Client: A small helical alanine, hemmed in by binder side chains, marks the site I want to understand. The target is a SUKH-4 immunity protein from an Actinomycetes toxin-antitoxin system.

Its sequence is: MSSEYRDPPYSAKEIVEIFTDFYTFLTTLHYNPGELVTPPPQGWPNLAPGSDLDAKSDLALEVIRSLPYLDSSADVHYKSRLVNYSTVDRSYFVGKRPFPGEESFEDLPDHVFIFALGHESGGRSLFLDVNTGEVIEEMIRMERKPPQDAKTYFAELKEDYRSLKLIPIRGMDSIEAWYAEERETPITEEELLAQTDDWETELDVQYLRQVYRACGWPSAFSKDEAFDEVETLMEKRDYF

My starting nanobody is: EVQLVESGGGLVQAGGSLRLSCVASGIISDLDWMAWYRQPPGNERDWVATIRDEKTFYADSVKGRFTVSRDNAKNTLYLQMNSLEPEDTATYYCWDLFRDIWGQGTLVTVSS

Computed backbone of the complex, before any changes:
């Protein structure tokens, strides 16, 4: 019996909806709704047929042309910057690689595109395979994780944010806070300032969680008040 | 067991003021994170204001108009609401962060 490949599980429209849902979620955290820019009905003009993306499959190209993008190089994950195809060209990828080692972005399969580029140790490069509907996560200096269905991947990433295992910080990389246990009692300023270790201790992370949750996290987060309190603590902890 | 009971809601004209109270049946420490939320008709519950010790935090929509305070001797949290707008119409709840306890709510209706 020969294997039969199934049709892609998602249409271009469905993929766009999955990504739009997640990017909209980010605008409720450390980005604002006005930063998410939607394409014209015909798609992004710089991505028309004959553009730098000619090597991509029809489905991948349709998705890339139809995606909304955040107006800045937003962080999608820990040290993982969104690739805004409406503003980048091939020169953006020069000197960068899709995987550990020496491979070029030109060597990616035609049905795979990068949507977030990892930076520094632990950063994640994120790829979508439009034929399987799966996200491929490549962590800098770590083994590549098995592919995962896009809906499942983004649901889990949202939950990492909602639970504050991944803590967004205004103007900075998010904190990957898996190491910190939940603290069930209030943290005093005296405790925080008595610490001798540098910023980003377990206690600092626990306090950030208390502040964020007190300011409406996750569903009604008022980011400016929370971020101001965090920056005040970082100053007192001599981070700046 | 701590229970929270809100009061002070009612009907008020736009531009008016109300003061809401939230009385706790048990002892509340200055260090407890206590908050006001509101749920407009047919909408999700929104954060309004939070207090811990002397620190106060406000949602942008109410900043400058609402003031959260507490009287620990009376185990009572207050929300002073000034310059009320029709958009402030909602059921207001108080919330204790660490105990995850909500009051039953008090309705505020702001008429045009």
């Amino acid at each position: 019996m020969s294997s039969e490949y199934r049709d892609p599980p998602y249409s271009a429209k469905e993929i766009v909806e999955i990504f739009t849902d997640f990017y909209t979620f980010l605008t409720t955290l450390h980005y604002n709704p006005g930063e998410l820019v939607t394409p014209p009905p015909q798609g992004w003009p710089n991505l028309a047929p004959g553009s730098d993306l000619d090597a991509k499959s029809d489905l991948a190209l349709e998705v890339i042309r139809s995606l909304p993008y955040l107006d800045s190089s937003a962080d999608v994950h820990y040290k993982s910057r969104l690739v805004n195809y409406s503003t980048v060209d091939r020169s953006y990828f020069v000197g960068k690689r899709p995987f550990p080692g020496e491979e070029s972005f030109e060597d990616l399969p035609d049905h795979v595109f990068i949507f977030a580029l990892g930076h520094e140790s632990g950063g994640r490069s994120l790829f979508l395979d439009v034929n399987t509907g799966e996200v491929i996560e490549e962590m800098i200096r770590m083994e590549r994780k098995p592919p995962q269905d896009a809906k499942t991947y983004f649901a889990e990433l949202k939950e990492d944010y909602r639970s504050l295992k991944l803590i967004p910080i205004r103007g900075m990389d998010s904190i990957e806070a898996w190491y910190a246990e939940e603290r069930e009692t209030p943290i005093t300023e005296e405790e925080l300032l008595a610490q001798t270790d540098d910023w980003e201790t377990e206690l600092d992370v626990q306090y950030l969680r208390q502040v964020y949750r007190a300011c409406g996290w996750p569903s009604a987060f008022s980011k400016d008040e929370a971020f101001d309190e965090v920056e005040t603590l970082m100053e007192k902890r001599d981070y700046f | 067991e701590v229970q929270l009971v809100e009061s002070g809601g009612g009907l008020v004209q736009a531009g008016g003021s109300l003061r809401l109270s939230c009385v706790a049946s048990g002892i509340i420490s200055d260090l407890d994170w206590m908050a006001w939320y509101r749920q407009p008709p047919g909408n999700e519950r929104d954060w309004v204001a939070t207090i811990r010790d002397e620190k106060t935090f406000y949602a942008d929509s109410v900043k400058g108009r609402f003031t959260v305070s507490r009287d620990n001797a009376k185990n009572t949290l207050y929300l002073q609401m000034n310059s009320l707008e029709p958009e402030d119409t909602a059921t207001y709840y108080c919330w204790d962060l660490f105990r995850d306890i909500w009051g039953q709510g008090t309705l505020v209706t702001v008429s045009s």

Consultant: That is the target's A214. Every structure and binding effect here is computed, with no experimental measurement behind it. Numbering runs sequentially along each chain, without an antibody scheme.

The binder's W47 and T50 hydrogen-bond to the backbone of A214, and its W33 rests against that residue. Binder F98 lies along the target loop around P186, while binder K55, F57 and K63 face an acidic helix carrying E225 and E229.

Client: In the first trial, is complex formation favoured or disfavoured by W to Y at position 33?

Consultant: Strongly disfavoured, in the prediction. W33, in CDR1, spreads its indole over the target's Q210, V211 and A214. With tyrosine, no reliable binding arrangement emerges. Probably a single ring cannot cover the same stretch of helix. The starting sequence remains the working design.

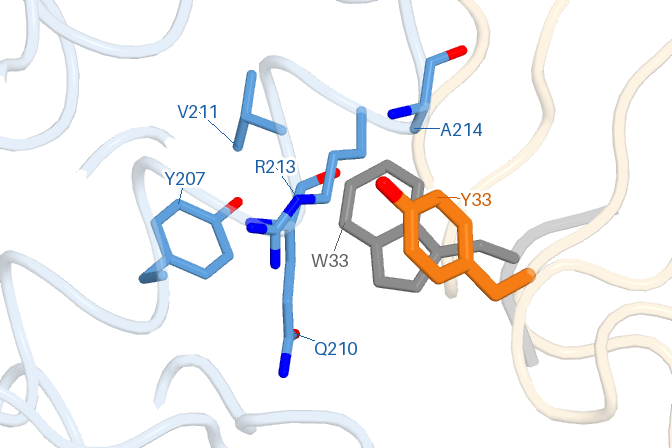
W to Y at position 33, laid onto the earlier design's pose, with the old side chain gray, the new one orange and target residues, including Q210, V211 and A214, blue. Each close-up shows one of several predicted models, with close polar atoms joined by dashes; the description keeps to bonds found in a majority of the models.

Client: Would you expect L to D at position 31 to loosen the binder's hold?

Consultant: No, it is predicted to tighten it, and D31 joins the working design. The CDR1 leucine touches the target's P186 and T188, whereas aspartate keeps only P186. A polar group may suit this loop better, but the contacts do not explain the gain.

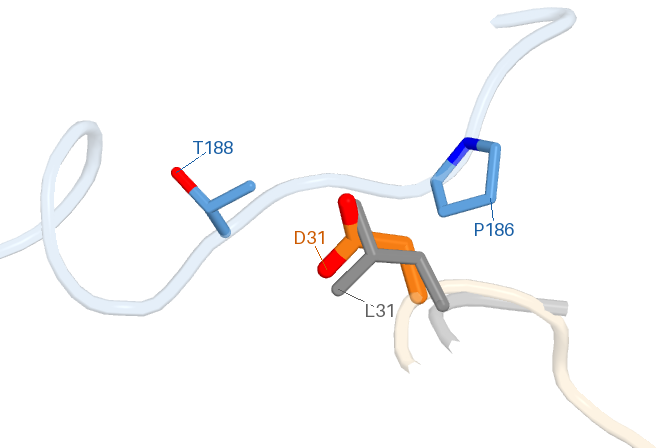
L to D at position 31, with target P186 and T188.

Client: I only have budget for variants that improve binding. Does R to F at position 52, together with D to V at position 53, qualify?

Consultant: It qualifies; predicted binding goes up, and both CDR2 changes are carried forward. R52 hydrogen-bonds to the backbone of the target's I187. F52 instead sits against P186, and proline rings often pair well with aromatic faces. Position 53 has no lasting contact before or after. Nearby, binder K55 gains a salt bridge to the target's E189 and a hydrogen bond to Y207. The loop may settle better as a whole, but neither change can take the credit alone.

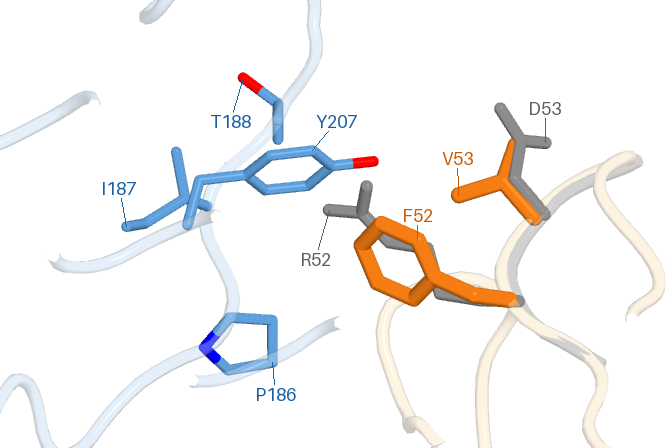
R to F at position 52 and D to V at position 53, with target P186, I187, T188 and Y207.

Client: Does F to T at position 57 reduce how well the binder holds on?

Consultant: Yes, the modelled hold is greatly reduced, so F57 stays. This CDR2 ring lies against the target's C215, E225 and E229, and the threonine variant cannot be placed with confidence. Glutamates have nonpolar stems beneath their charged tips, and threonine is probably too short to cover those and the cysteine.

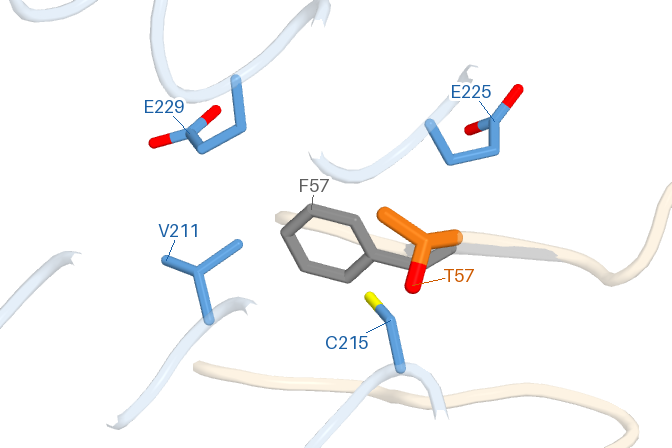
F to T at position 57, laid onto the earlier design's pose, with target C215, E225 and E229.

Client: Is complex formation favoured or disfavoured by E to D at position 54?

Consultant: Neither; computed formation is essentially unaffected. Neither acid makes a persistent contact with the target, so shortening this CDR2 side chain while keeping its charge plausibly matters little. The working design keeps E54.

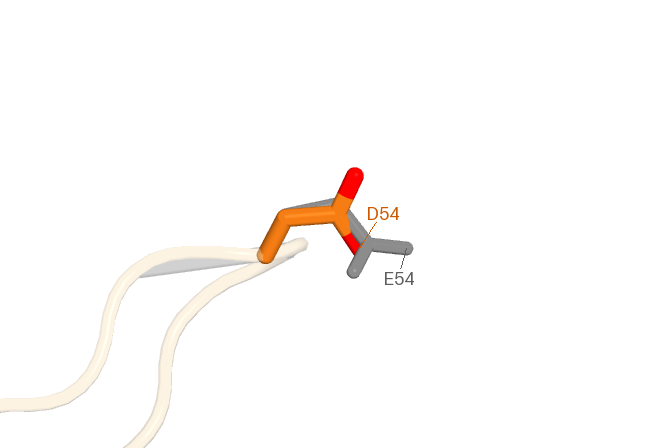
E to D at position 54, with no target residue close enough to be drawn.

Client: Would you expect W to E at position 95 to loosen the hold?

Consultant: Yes, it is expected to loosen sharply, and W95 is kept. This CDR3 tryptophan only grazes the target's R213 and A214, yet glutamate leaves no dependable model of the complex. Such light contact does not explain the loss. The ring may support the binder's own structure in a way a charged group cannot.

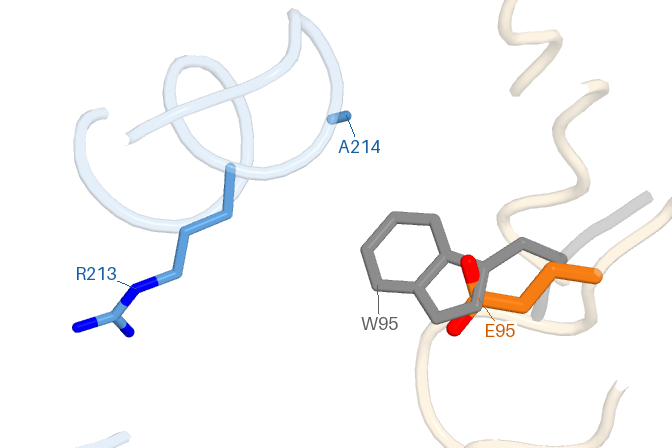
W to E at position 95, with target R213 and A214.

Client: Does F to Y at position 57 qualify for my budget?

Consultant: It doesn't; predicted binding falls steeply, so F57 remains. Tyrosine adds just a hydroxyl to the ring that meets the target's C215, E225 and E229, but the variant has no convincing placement. There may be no room for that oxygen, or it may be buried without a suitable partner.

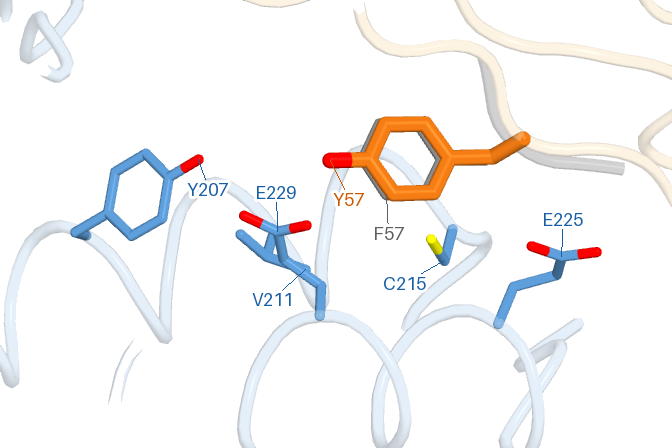
F to Y at position 57, with target V211, C215, E225 and E229.

Client: Does T to Y at position 50 reduce the binder's grip?

Consultant: Yes, the computed grip is much weaker, and T50 stays. This CDR2 threonine both nestles against the target's A214 and hydrogen-bonds to its backbone. With tyrosine, the binder's position becomes uncertain. An alanine lets its partner come very close, so a bulky ring here probably holds the surfaces apart.

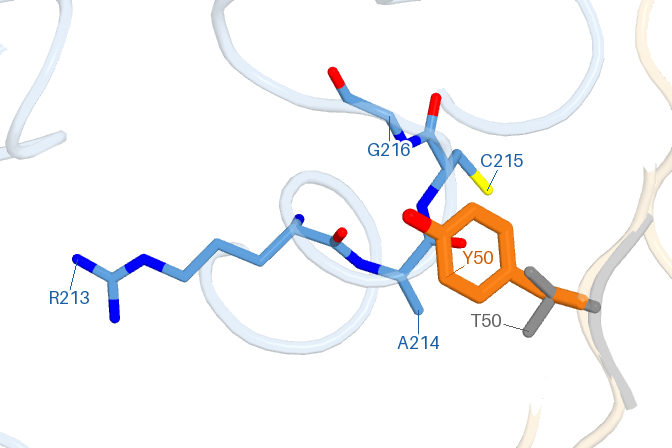
T to Y at position 50, laid onto the earlier design's pose, with target R213, A214, C215 and G216.

Client: Is complex formation favoured or disfavoured by K to R at position 55 combined with F to Q at position 98?

Consultant: Heavily disfavoured, as modelled, and neither change is kept. K55, in CDR2, forms salt bridges with the target's E189 and E229 and a hydrogen bond with Y207. F98, in CDR3, covers the target's E184, T185, P186 and Q210. The variant yields no trustworthy complex. Arginine keeps the charge but has a broader tip, and glutamine gives up the aromatic face. Either or both could be responsible.

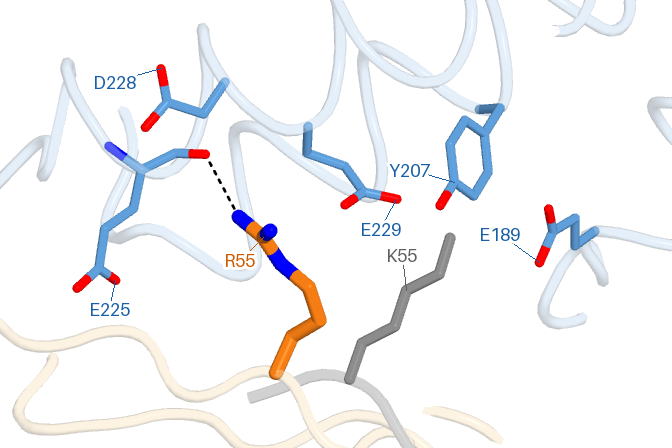
K to R at position 55, with target E189, Y207 and E229.

Client: Would you expect F to S at position 98, on its own, to loosen the hold?

Consultant: Yes, the predicted hold loosens greatly, so F98 stays. Serine still touches the target's P186 but loses E184, T185 and Q210. Binder W33 also loses the contact it has with target Y207 in the working design, and a new one between binder L97 and target A214 does not compensate. A broad side chain seems necessary to span the target's loop and helix.

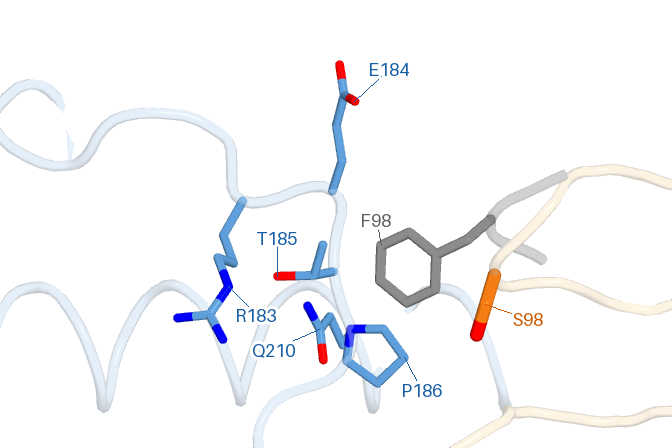
F to S at position 98, with target E184, T185, P186 and Q210.

Client: Does W to Q at position 33 earn a place in my budget?

Consultant: It doesn't; computed binding drops a long way, and W33 remains. In the working design it lies across the target's Y207, Q210, V211 and A214 and hydrogen-bonds to Q210. Glutamine could also donate a hydrogen bond, yet gives no credible bound structure. Taken with the tyrosine trial, this suggests that the indole's large surface matters.

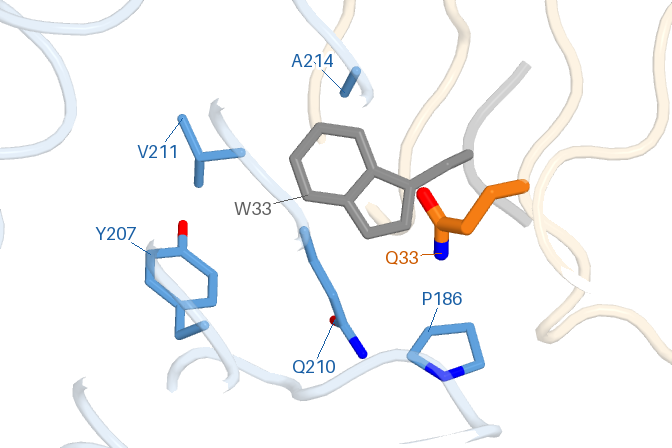
W to Q at position 33, with target Y207, Q210, V211 and A214.

Client: Do F to P at position 52 and Y to F at position 58 together reduce the hold?

Consultant: Yes, the modelled hold is far weaker, and both CDR2 changes are dropped. Proline loses the contact F52 makes with the target's P186. Y58 only brushes the target's S222 and E225, while F58 makes a backbone hydrogen bond to E225.

Binder W47, F57 and L97 gain contact with target A214. However, binder W33 loses its hydrogen bond to Q210, and K55 its links to E189 and Y207. Proline may reshape the loop, though this trial cannot separate the changes.

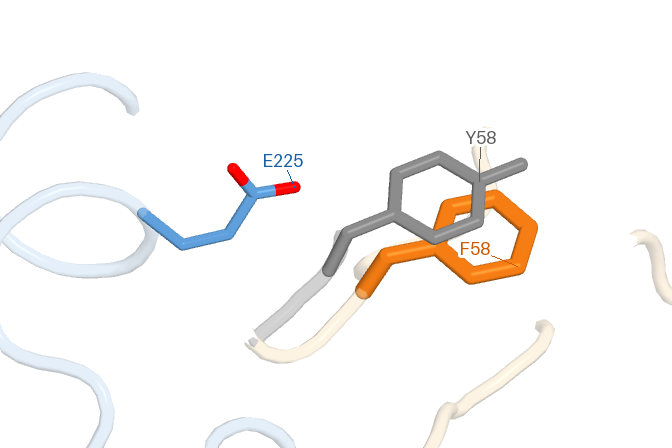
Y to F at position 58, with target E225.

Client: Is complex formation favoured or disfavoured by T to F at position 56?

Consultant: Neither; the prediction is about the same, and T56 stays. Both side chains merely skim the target's E225. Although this CDR2 position lies between binder K55 and F57, the added ring apparently finds little to rest on.

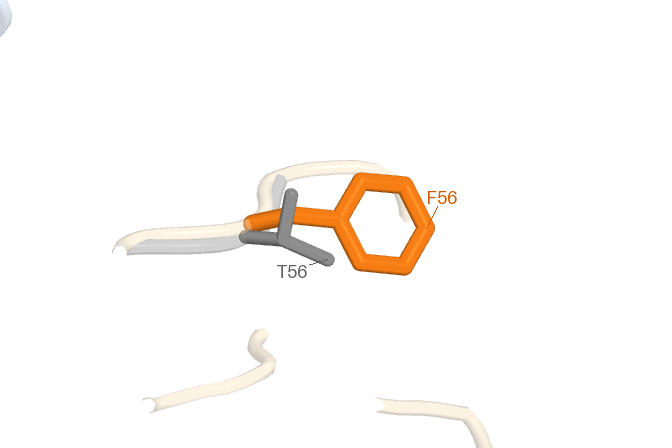
T to F at position 56, with no target residue near enough to be drawn.

Client: Would you expect F to W at position 57 to loosen the hold?

Consultant: Yes, severely, according to the prediction, so F57 is retained. Tryptophan still meets the target's C215, E225 and E229. But binder K55 loses its bonds to E189 and Y207, and binder W33 also parts from Y207. The larger ring may push its neighbours out of place. Alongside threonine and tyrosine, it points to a space closely fitted to phenylalanine.

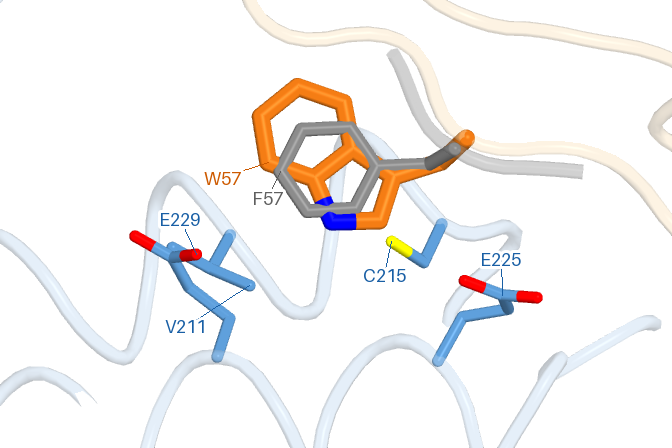
F to W at position 57, with target V211, C215, E225 and E229.

Client: On the same budget, does Y to P at position 58 qualify?

Consultant: It doesn't; predicted binding goes down, and Y58 stays. Tyrosine lightly touches the target's S222 and E225, and proline actually sits more fully against E225, so the contacts do not account for the decline. Proline lacks a backbone NH and may distort this strand of the binder.

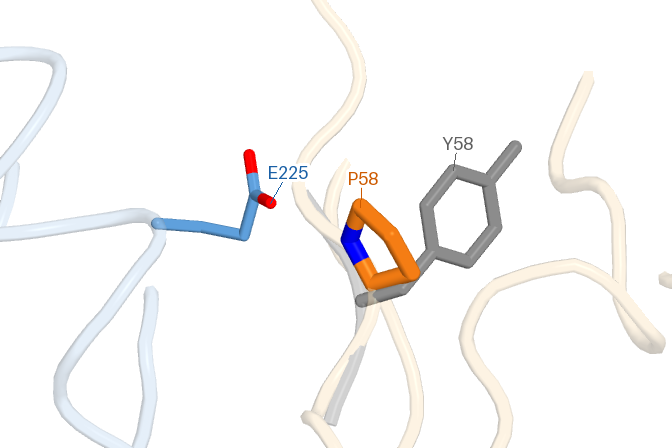
Y to P at position 58, with target E225.

Client: Does K to M at position 55 reduce how well the binder holds on?

Consultant: Yes, the expected hold is greatly reduced, and K55 is kept. Methionine has a similar shape but no charge, so it cannot replace the salt bridges to the target's E189 and E229 or donate a hydrogen bond to Y207. No well-defined complex results. The likely lesson is that this acidic patch needs a positive partner.

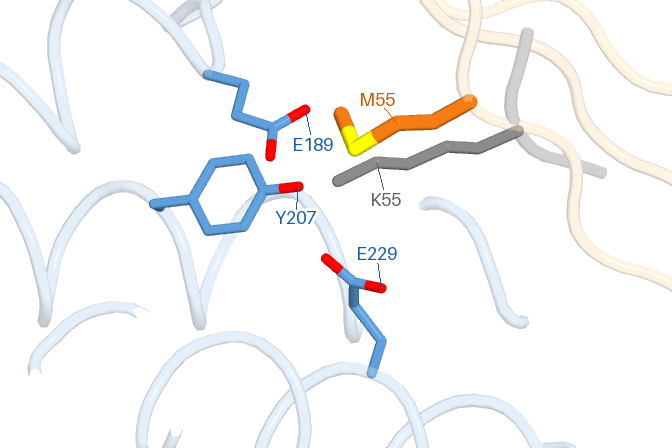
K to M at position 55, with target E189, Y207 and E229.

Client: Is complex formation favoured or disfavoured by F to L at position 52 with F to I at position 98?

Consultant: Disfavoured, as computed, so both phenylalanines stay. Position 52 shifts from the target's P186 to Q210 and A214. I98 keeps P186 but gives up E184, T185 and Q210.

Binder W47 gains contact with target A214, and binder V53 with P186. Meanwhile, W33 loses the target's Y207 and V211 and its hydrogen bond to Q210, and binder K55 ends up near the target's similarly charged K236. Hydrophobicity alone seems not to replace the flat rings, though the loss cannot be assigned to either change.

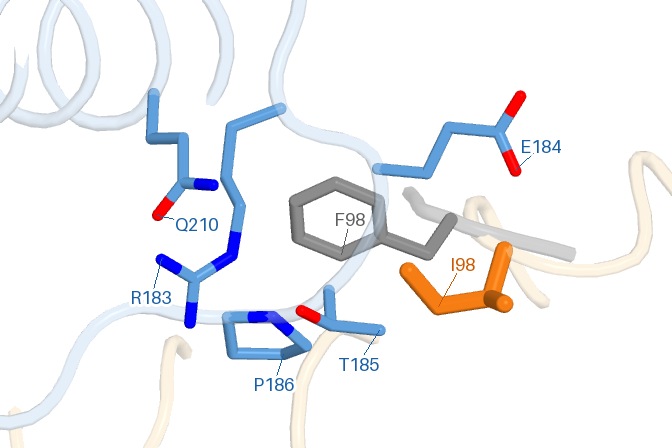
F to I at position 98, with target E184, T185, P186 and Q210.

Client: Which design comes out best overall?

Consultant: The one carrying L to D at position 31, R to F at position 52 and D to V at position 53. It is predicted to bind far better than the start, with moderate confidence in the modelled interface.

Its sequence is: EVQLVESGGGLVQAGGSLRLSCVASGIISDDDWMAWYRQPPGNERDWVATIFVEKTFYADSVKGRFTVSRDNAKNTLYLQMNSLEPEDTATYYCWDLFRDIWGQGTLVTVSS

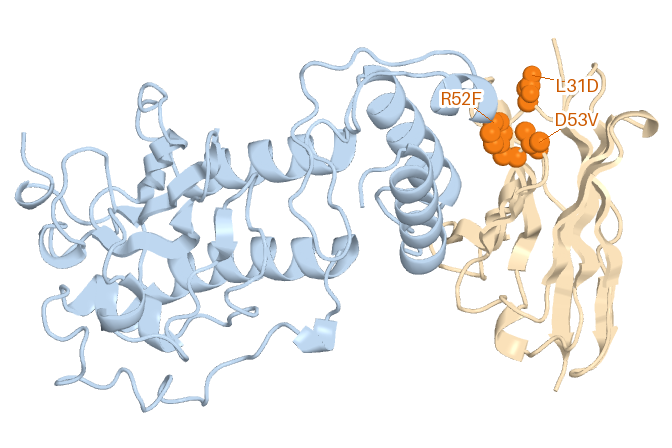
The whole final complex, with the target pale blue, the binder pale orange and the side chains that differ from the start as orange spheres.

Client: So what does this target want from a binder?

Consultant: The predictions favour a close fit around the target's A214, with a broad tryptophan at binder position 33, a small hydrogen-bonding threonine at 50, and W95 at the margin. Along the target's P186 loop, they favour phenylalanine at 98, aspartate over leucine at 31, and F52 paired with V53. Facing the target's glutamates, they favour a positive lysine at 55 and a plain phenyl ring at 57. Binder framework residues W47 and K63 also carry contacts, and D60 sits near the target's like-charged D224, but no trial tests them.

The predictions argue against shrinking the aromatic residues at 33 and 98, adding bulk at 50, resizing or hydroxylating the ring at 57, removing the charge at 55, or placing proline at 58 or glutamate at 95. The changes at 54 and 56, which scarcely reach the target, make little predicted difference.